Student: What is the target, and where does the binder sit on it?

Tutor: The target is GldH, a gliding motility-associated lipoprotein from Runella. The binder, a nanobody, covers strands and adjoining loops that carry both hydrophobic and charged side chains.

Student: The target sequence is: MKNSILFFALLLSLPASSQNGCQKTIHYEYSSFDGEHRFFTPKEDEKRRDEPIYFEKALSKGETKYYVHIKVYYPTFYTALVDLSIQFADGSKILRRQQLIGVKPSKITNFYESTTLFRINESELNLFLNKRIGGFSIQTDEFKIPAEEGVQLKHEVECLRYAQVPK

The starting nanobody is: QVQLVESGGGLVQAGGSLRLSCAASGSIFSNVVFGWYRQAPGKQRELVAAINSFDQPAYADSVKGRFTISRDNAKNTVYLQMNSLKPGDTAVYYCNLVQFYDDRAYEYWGQGTQVTVSS

Modelled complex:
């Protein structure tokens, strides 16, 4: 059953300075397959390596949806279902049990690309807006997010809220 | 789009076996997960088994050792071999496909096939 999320309780006033830093951060694309306007936080770091976690806002038919994307390159691959945890610096967590995960060969020799995503509700979005991500886990495998990157991710999620379809 | 058609359900005595099949047609991409779910009357739909593009299976604890999921990539067909059936396995069984494409997961469901296990 897919979650329907009403986004009324997140009418937060953001500082003007945080909005000013957003213009280069958010990537827009239109999905003709779904008829969606999609906005993404950076999918690559400064060295053009894939970011292991990134966020999306999608607009379709007046509905706004938010997603967390996880994409990792790892020497082994997972079965079809994993337990997933996103861990904040304060020790709190977002959990997803029996999460579907797709796996395919990577262009990097001896590595596999593992991909999953899930829609987040308003309460979870608020956590990402107010807390620094410290890492995530897939099954028993831990992936740390350095503090500076976690702070940047929090800023990028803030930027995502204000993204608009280009003229 | 994708269509999923299940077959192989029926009535069987406890301890018996059934083999479910699900044929997928339409636009099938390479990065997929096939699954079998079941729903008994008055209960929530629950995962039974799933299998990814590398033929790596996952099972619910309640069916481990008794059920086997497999797939035939050439036919875009997934199978569920159900052995040592118990009355508690009685449910409608649904085929599920999730495709990872264009930064999304797209989910498709079959119509379901009834499995009834008599004591």
């Amino acid at each position: 059953m897919k979650n329907s999320i009403l986004f009324f309780a997140l009418l937060l006033s953001l500082p003007a300075s945080s909005q000013n830093g957003c213009q280069k951060t958010i990537h827009y694309e239109y999905s003709s397959f779904d008829g969606e306007h999609r906005f993404f936080t950076p999918k690559e770091d400064e060295k053009r390596r894939d970011e292991p976690i990134y966020f999306e806002k999608a607009l379709s038919k007046g509905e706004t949806k938010y997603y967390v994307h996880i994409k990792v390159y790892y020497p082994t691959f997972y079965t079809a279902l994993v337990d997933l945890s996103i861990q904040f610096a304060d020790g709190s967590k977002i959990l997803r049990r029996q999460q579907l995960i797709g796996v395919k060969p990577s262009k990097i020799t001896n590595f596999y690309e593992s991909t999953t995503l899930f829609r987040i509700n308003e309460s979870e979005l608020n956590l990402f807006l107010n807390k620094r991500i410290g890492g995530f886990s897939i099954q028993t495998d831990e992936f740390k997010i350095p503090a500076e990157e976690g702070v940047q991710l929090k800023h990028e999620v803030e930027c995502l809220r204000y993204a608009q379809v280009p003229k | 789009q994708v269509q999923l058609v299940e077959s192989g359900g029926g009535l069987v005595q406890a301890g018996g076996s059934l083999r479910l099949s699900c044929a997928a047609s339409g636009s099938i991409f390479s990065n997929v997960v096939f699954g079998w779910y079941r729903q008994a009357p008055g209960k929530q739909r629950e995962l039974v088994a799933a299998i990814n593009s590398f033929d790596q299976p996952a099972y619910a604890d309640s069916v481990k050792g008794r059920f086997t999921i497999s797939r035939d990539n050439a036919k875009n067909t997934v199978y569920l071999q159900m052995n040592s059936l118990k009355p508690g396995d009685t449910a409608v069984y649904y085929c599920n496909l999730v495709q990872f494409y264009d930064d999304r997961a797209y989910e498709y469901w079959g119509q379901g096939t009834q499995v009834t296990v008599s004591s």

How are the mutations judged?

Tutor: Each trial is compared with the template, the best design so far. All structures and outcomes are computed, not measured. Numbering runs sequentially along each chain, without an antibody scheme.

Student: What does N52L do in CDR2?

Tutor: It is predicted to weaken binding. The binder's Asn52 hydrogen-bonds to the backbone of target Tyr78 and rests against Ala80. Leucine's side chain cannot make that bond, which may explain the loss, though the variant has no reliable placement.

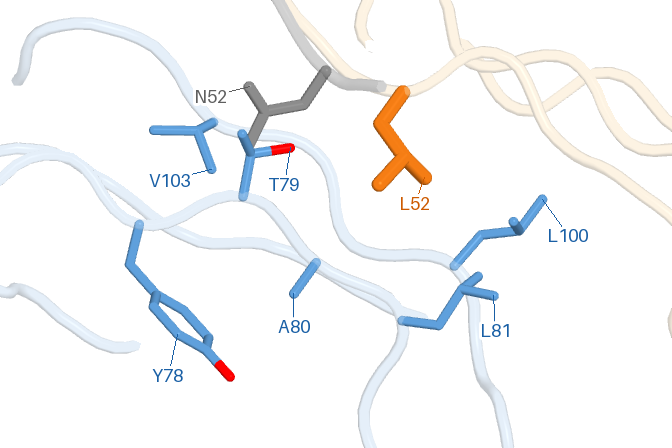
N52L, with the old side chain gray, the new one orange, and target residues including Tyr78 and Ala80 blue. Throughout, dashed lines are the polar contacts of just the one model drawn; a bond that most other predictions lack is treated as absent in the text.

Student: And V98L/F100Y in CDR3?

Tutor: The modelled interaction gets much weaker. Binder Val98 touches target Leu100, while binder Phe100 lies against the target's Leu100, Ile101, Gly102 and Leu117. Extra bulk or a hydroxyl may fit this hydrophobic patch poorly, but the new contacts are uncertain and neither mutation can be blamed alone.

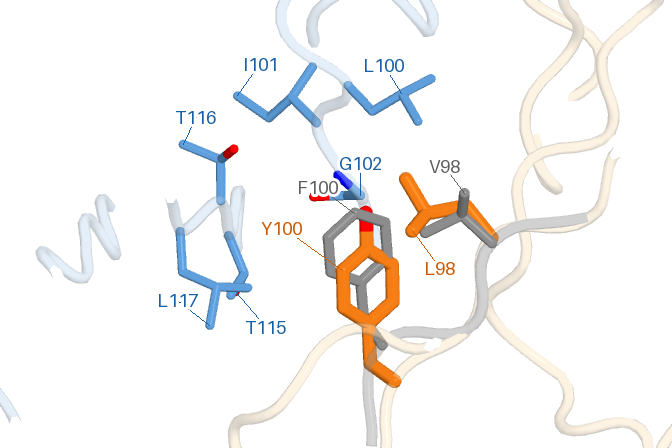
V98L/F100Y laid onto the template's pose, near target Leu100, Ile101, Gly102 and Leu117.

Student: How does D103T fare, also in CDR3?

Tutor: It is predicted to be very damaging. Binder Asp103 forms a salt bridge with target Lys43, hydrogen-bonds to Tyr54 and touches Phe40. Neutral threonine gives no dependable pose. Those polar contacts probably outweigh any repulsion between the aspartate and nearby target Glu29.

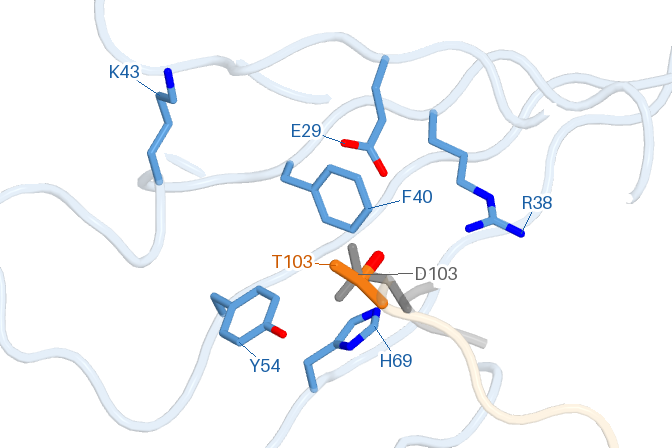
D103T among target Glu29, Phe40, Lys43 and Tyr54.

Student: What about D103F?

Tutor: That is predicted to impair binding too, though less severely. A ring might recover some packing against target Phe40, but the placement is too uncertain to tell. Both replacements remove the carboxylate, and the template keeps Asp103.

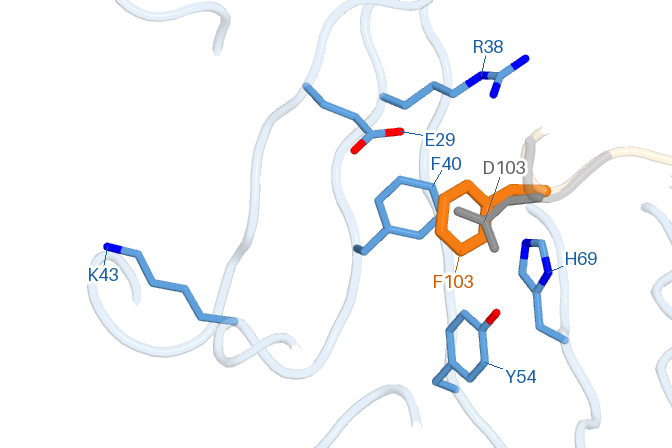
D103F with target Phe40, Lys43 and Tyr54.

Student: What happens with F54V/D102N, in CDR2 and CDR3?

Tutor: The pair is predicted to strengthen binding and enters the template. Binder Val54 keeps phenylalanine's contacts with target Val103, Lys104, Pro105 and Tyr112, but loses Phe77. Binder Asn102 retains a hydrogen bond from its backbone to target Arg38, giving up aspartate's salt bridge to that residue and its hydrogen bond to Ser31. It also removes a negative charge near target Glu29. That relief may help, but neither mutation is tested alone.

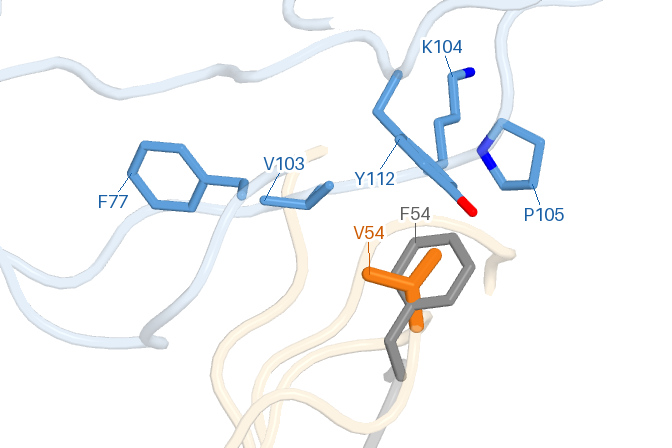
F54V beside target Phe77, Val103, Lys104, Pro105 and Tyr112.

Student: And F29S in CDR1?

Tutor: Predicted binding weakens sharply. Binder Phe29 has no steady contact with the target, and the serine variant cannot be placed with confidence, so contacts don't explain this. The ring may support the shape of CDR1.

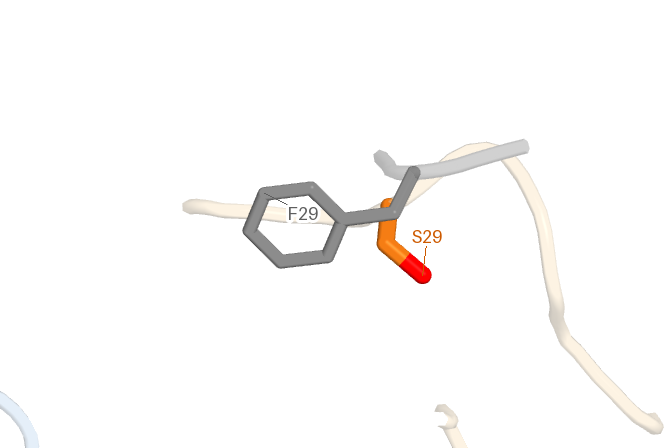
F29S, with no target residue close enough to draw.

Student: What comes of S30W/N31L in the same loop?

Tutor: It is predicted to impair binding greatly. Binder Ser30 only grazes target Lys104, but binder Asn31 touches the target's Gly102 and Lys104 and hydrogen-bonds to the Val103 backbone. Leucine would forfeit that bond, and tryptophan may crowd the site. With both changed and no trustworthy pose, the cause stays open.

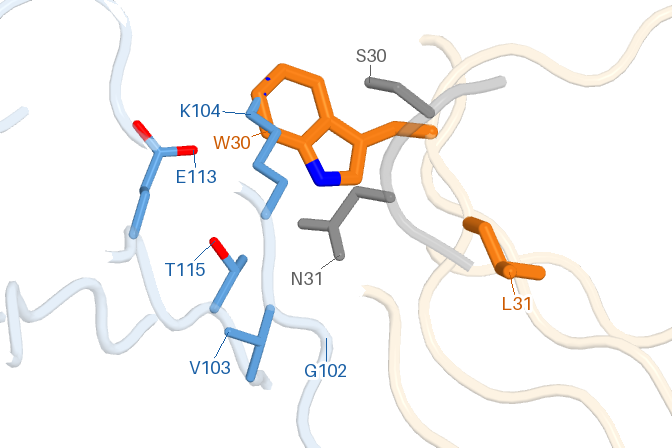
S30W/N31L laid onto the template's pose, near target Gly102, Val103 and Lys104.

Student: How about S30D?

Tutor: The modelled interaction gets stronger, and Asp30 is carried forward. Where serine hardly meets target Lys104, aspartate forms a salt bridge. A short acidic side chain seems well placed to pair with that positive charge.

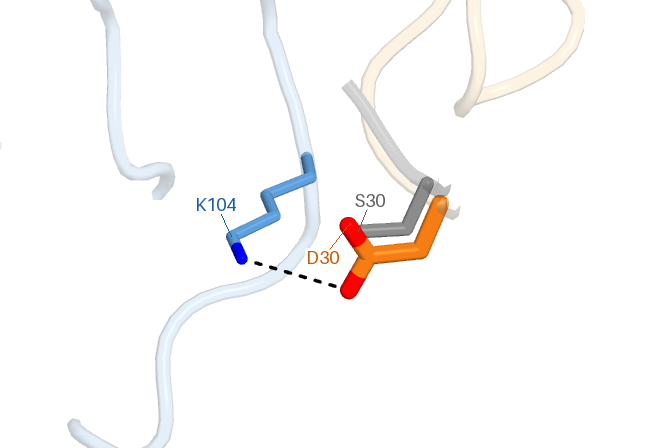
S30D next to target Lys104.

Student: What does R104K do in CDR3?

Tutor: It is predicted to be highly damaging. Binder Arg104 forms salt bridges with target Glu36 and Glu56 and lies against Arg38 and Tyr67. Lysine stays against Arg38 but loses the others, pairing with target Asp34 instead. Binder Val54 and Phe100 also lose some packing. Charge alone seems insufficient: arginine's broad, flat guanidinium group can probably span the glutamates as lysine's amine cannot.

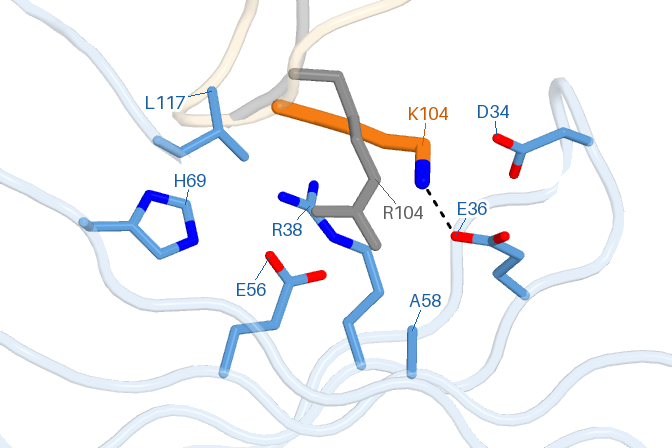
R104K among target Asp34, Glu36, Arg38 and Glu56.

Student: And D30L, back in CDR1?

Tutor: This is predicted to weaken binding greatly. Leucine cannot keep the salt bridge to target Lys104, and no reliable pose emerges. Since serine manages here without that bridge, a larger hydrophobic side chain may carry a cost of its own.

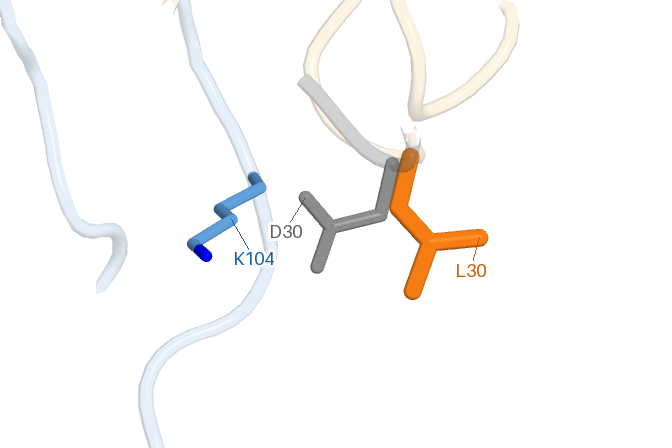
D30L laid onto the template's pose, beside target Lys104.

Student: What about V33L, also in CDR1?

Tutor: The modelled interaction gets weaker. Binder Val33 only brushes target Ala80 and Ile101 in this template. Leucine presses against target Leu100, and the nanobody shifts. New contacts form, but binder Asn31 loses its hydrogen bond to target Val103, and binder Val54 loses its packing there. The larger side chain may push the binder out of a better fit.

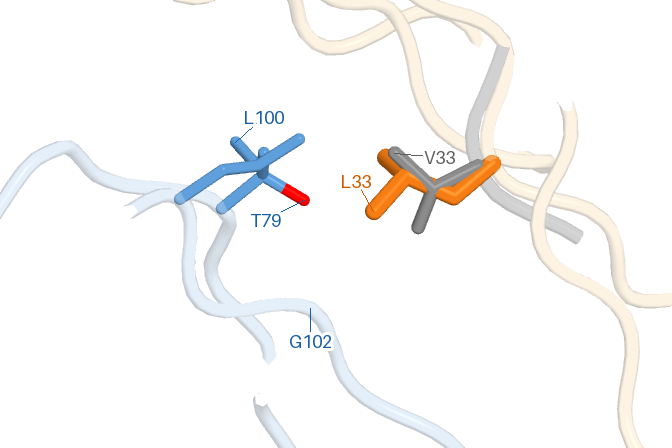
V33L with the old binder laid onto the new pose, near target Thr79, Leu100 and Gly102.

Student: How does Q56G fare in CDR2?

Tutor: It is predicted to be advantageous and joins the template. Binder Gln56 makes only glancing contact with target Phe77 and Thr79, whereas glycine forms a backbone-to-backbone hydrogen bond with target Ala80. Binder Asp30, Asn52 and Val54 gain packing against target Lys104, Val103 and Phe77, respectively. Removing the side chain probably lets the loop settle closer.

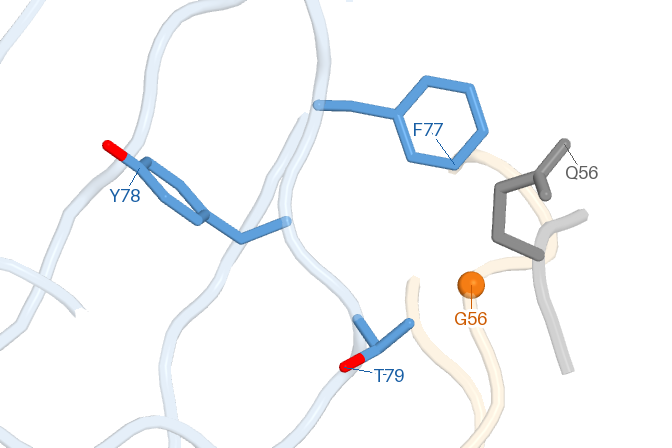
Q56G beside target Phe77, Tyr78 and Thr79.

Student: And S53E in that loop?

Tutor: It is predicted to impair binding. Binder Ser53 scarcely reaches target Val103. Glutamate lies against target Lys104 without forming a salt bridge, while binder Phe100 loses contact with target Leu100. The added charge may gain little because binder Asp30 already pairs with that lysine.

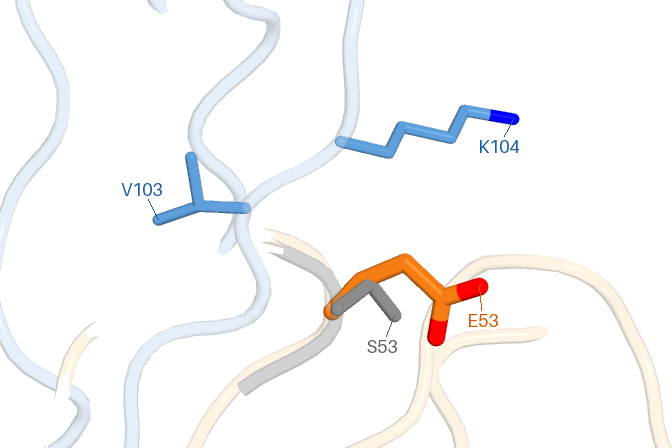
S53E near target Val103 and Lys104.

Student: What happens with G56M?

Tutor: Binding is predicted to weaken. Methionine packs against target Phe77 and Thr79, but the backbone bond to Ala80 disappears, as does the contact between binder Ala58 and target Leu81. As with glutamine, a long side chain seems to obstruct the backbone's approach.

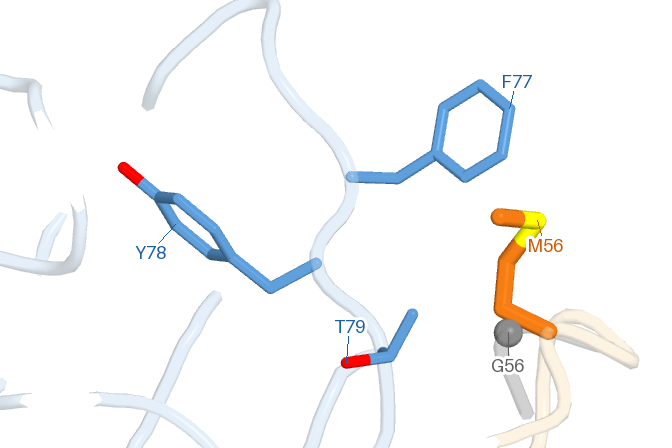
G56M with target Phe77, Tyr78 and Thr79.

Student: What about V54R/Y106P, in CDR2 and CDR3?

Tutor: The modelled interaction becomes far weaker. Binder Arg54 keeps valine's contacts with target Phe77, Val103 and Tyr112 but loses Lys104 and Pro105. Binder Tyr106 rests on target Phe33 and Asp34 and hydrogen-bonds to the latter, whereas proline makes no lasting contact. Either the lost tyrosine or a positive charge near target Lys104 could be responsible.

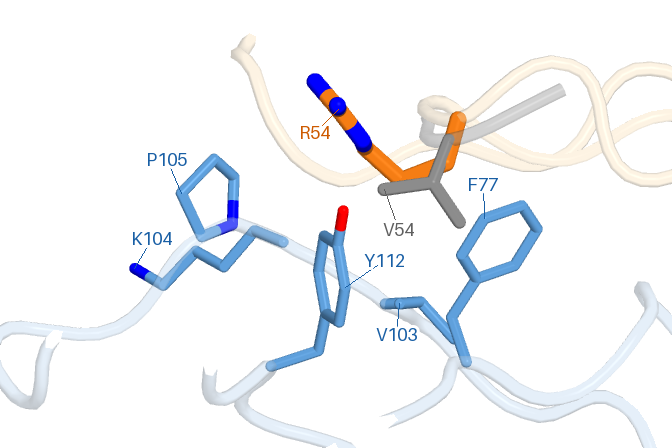
V54R among target Phe77, Val103, Lys104, Pro105 and Tyr112.

Student: Which design is best overall?

Tutor: The one carrying S30D/F54V/Q56G/D102N. It is predicted to bind far better than the start, with a confidently modelled interface. Its sequence is: QVQLVESGGGLVQAGGSLRLSCAASGSIFDNVVFGWYRQAPGKQRELVAAINSVDGPAYADSVKGRFTISRDNAKNTVYLQMNSLKPGDTAVYYCNLVQFYNDRAYEYWGQGTQVTVSS

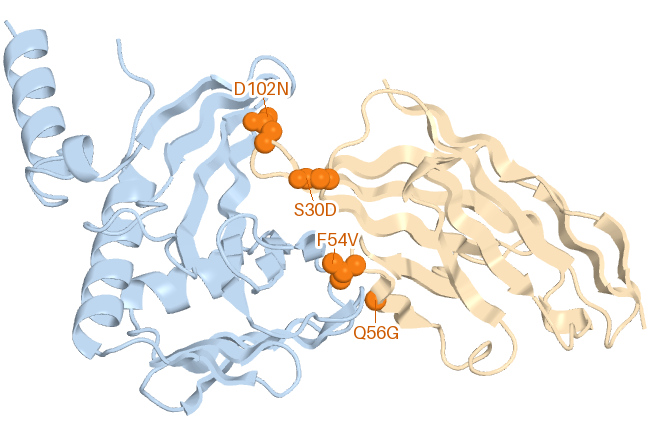
The final complex, with the target pale blue, the binder pale orange and the side chains that differ from the start as orange spheres.

Student: So what does this target want from a binder?

Tutor: In CDR1 and CDR2, the predictions favor a short acid at binder position 30 for target Lys104, asparagines at 31 and 52 for the target's backbone, and glycine at 56 for a close approach to target Ala80. Valine suits position 33, and binder Phe29 appears to matter indirectly. Binder Val54 and neutral Asn102 are favored as a pair.

In CDR3, they favor Asp103 facing target Lys43 and Tyr54, and Arg104 spanning target Glu36 and Glu56. Binder Val98 and Phe100 cover the hydrophobic patch around target Leu100, and binder Tyr106 meets target Phe33 and Asp34, although the evidence for these comes only from paired mutations.

The predictions disfavor replacing the salt-bridging residues at binder positions 30, 103 and 104, trading the backbone-binding asparagines for leucine, adding bulk at 33 or 56, and placing another acid at 53.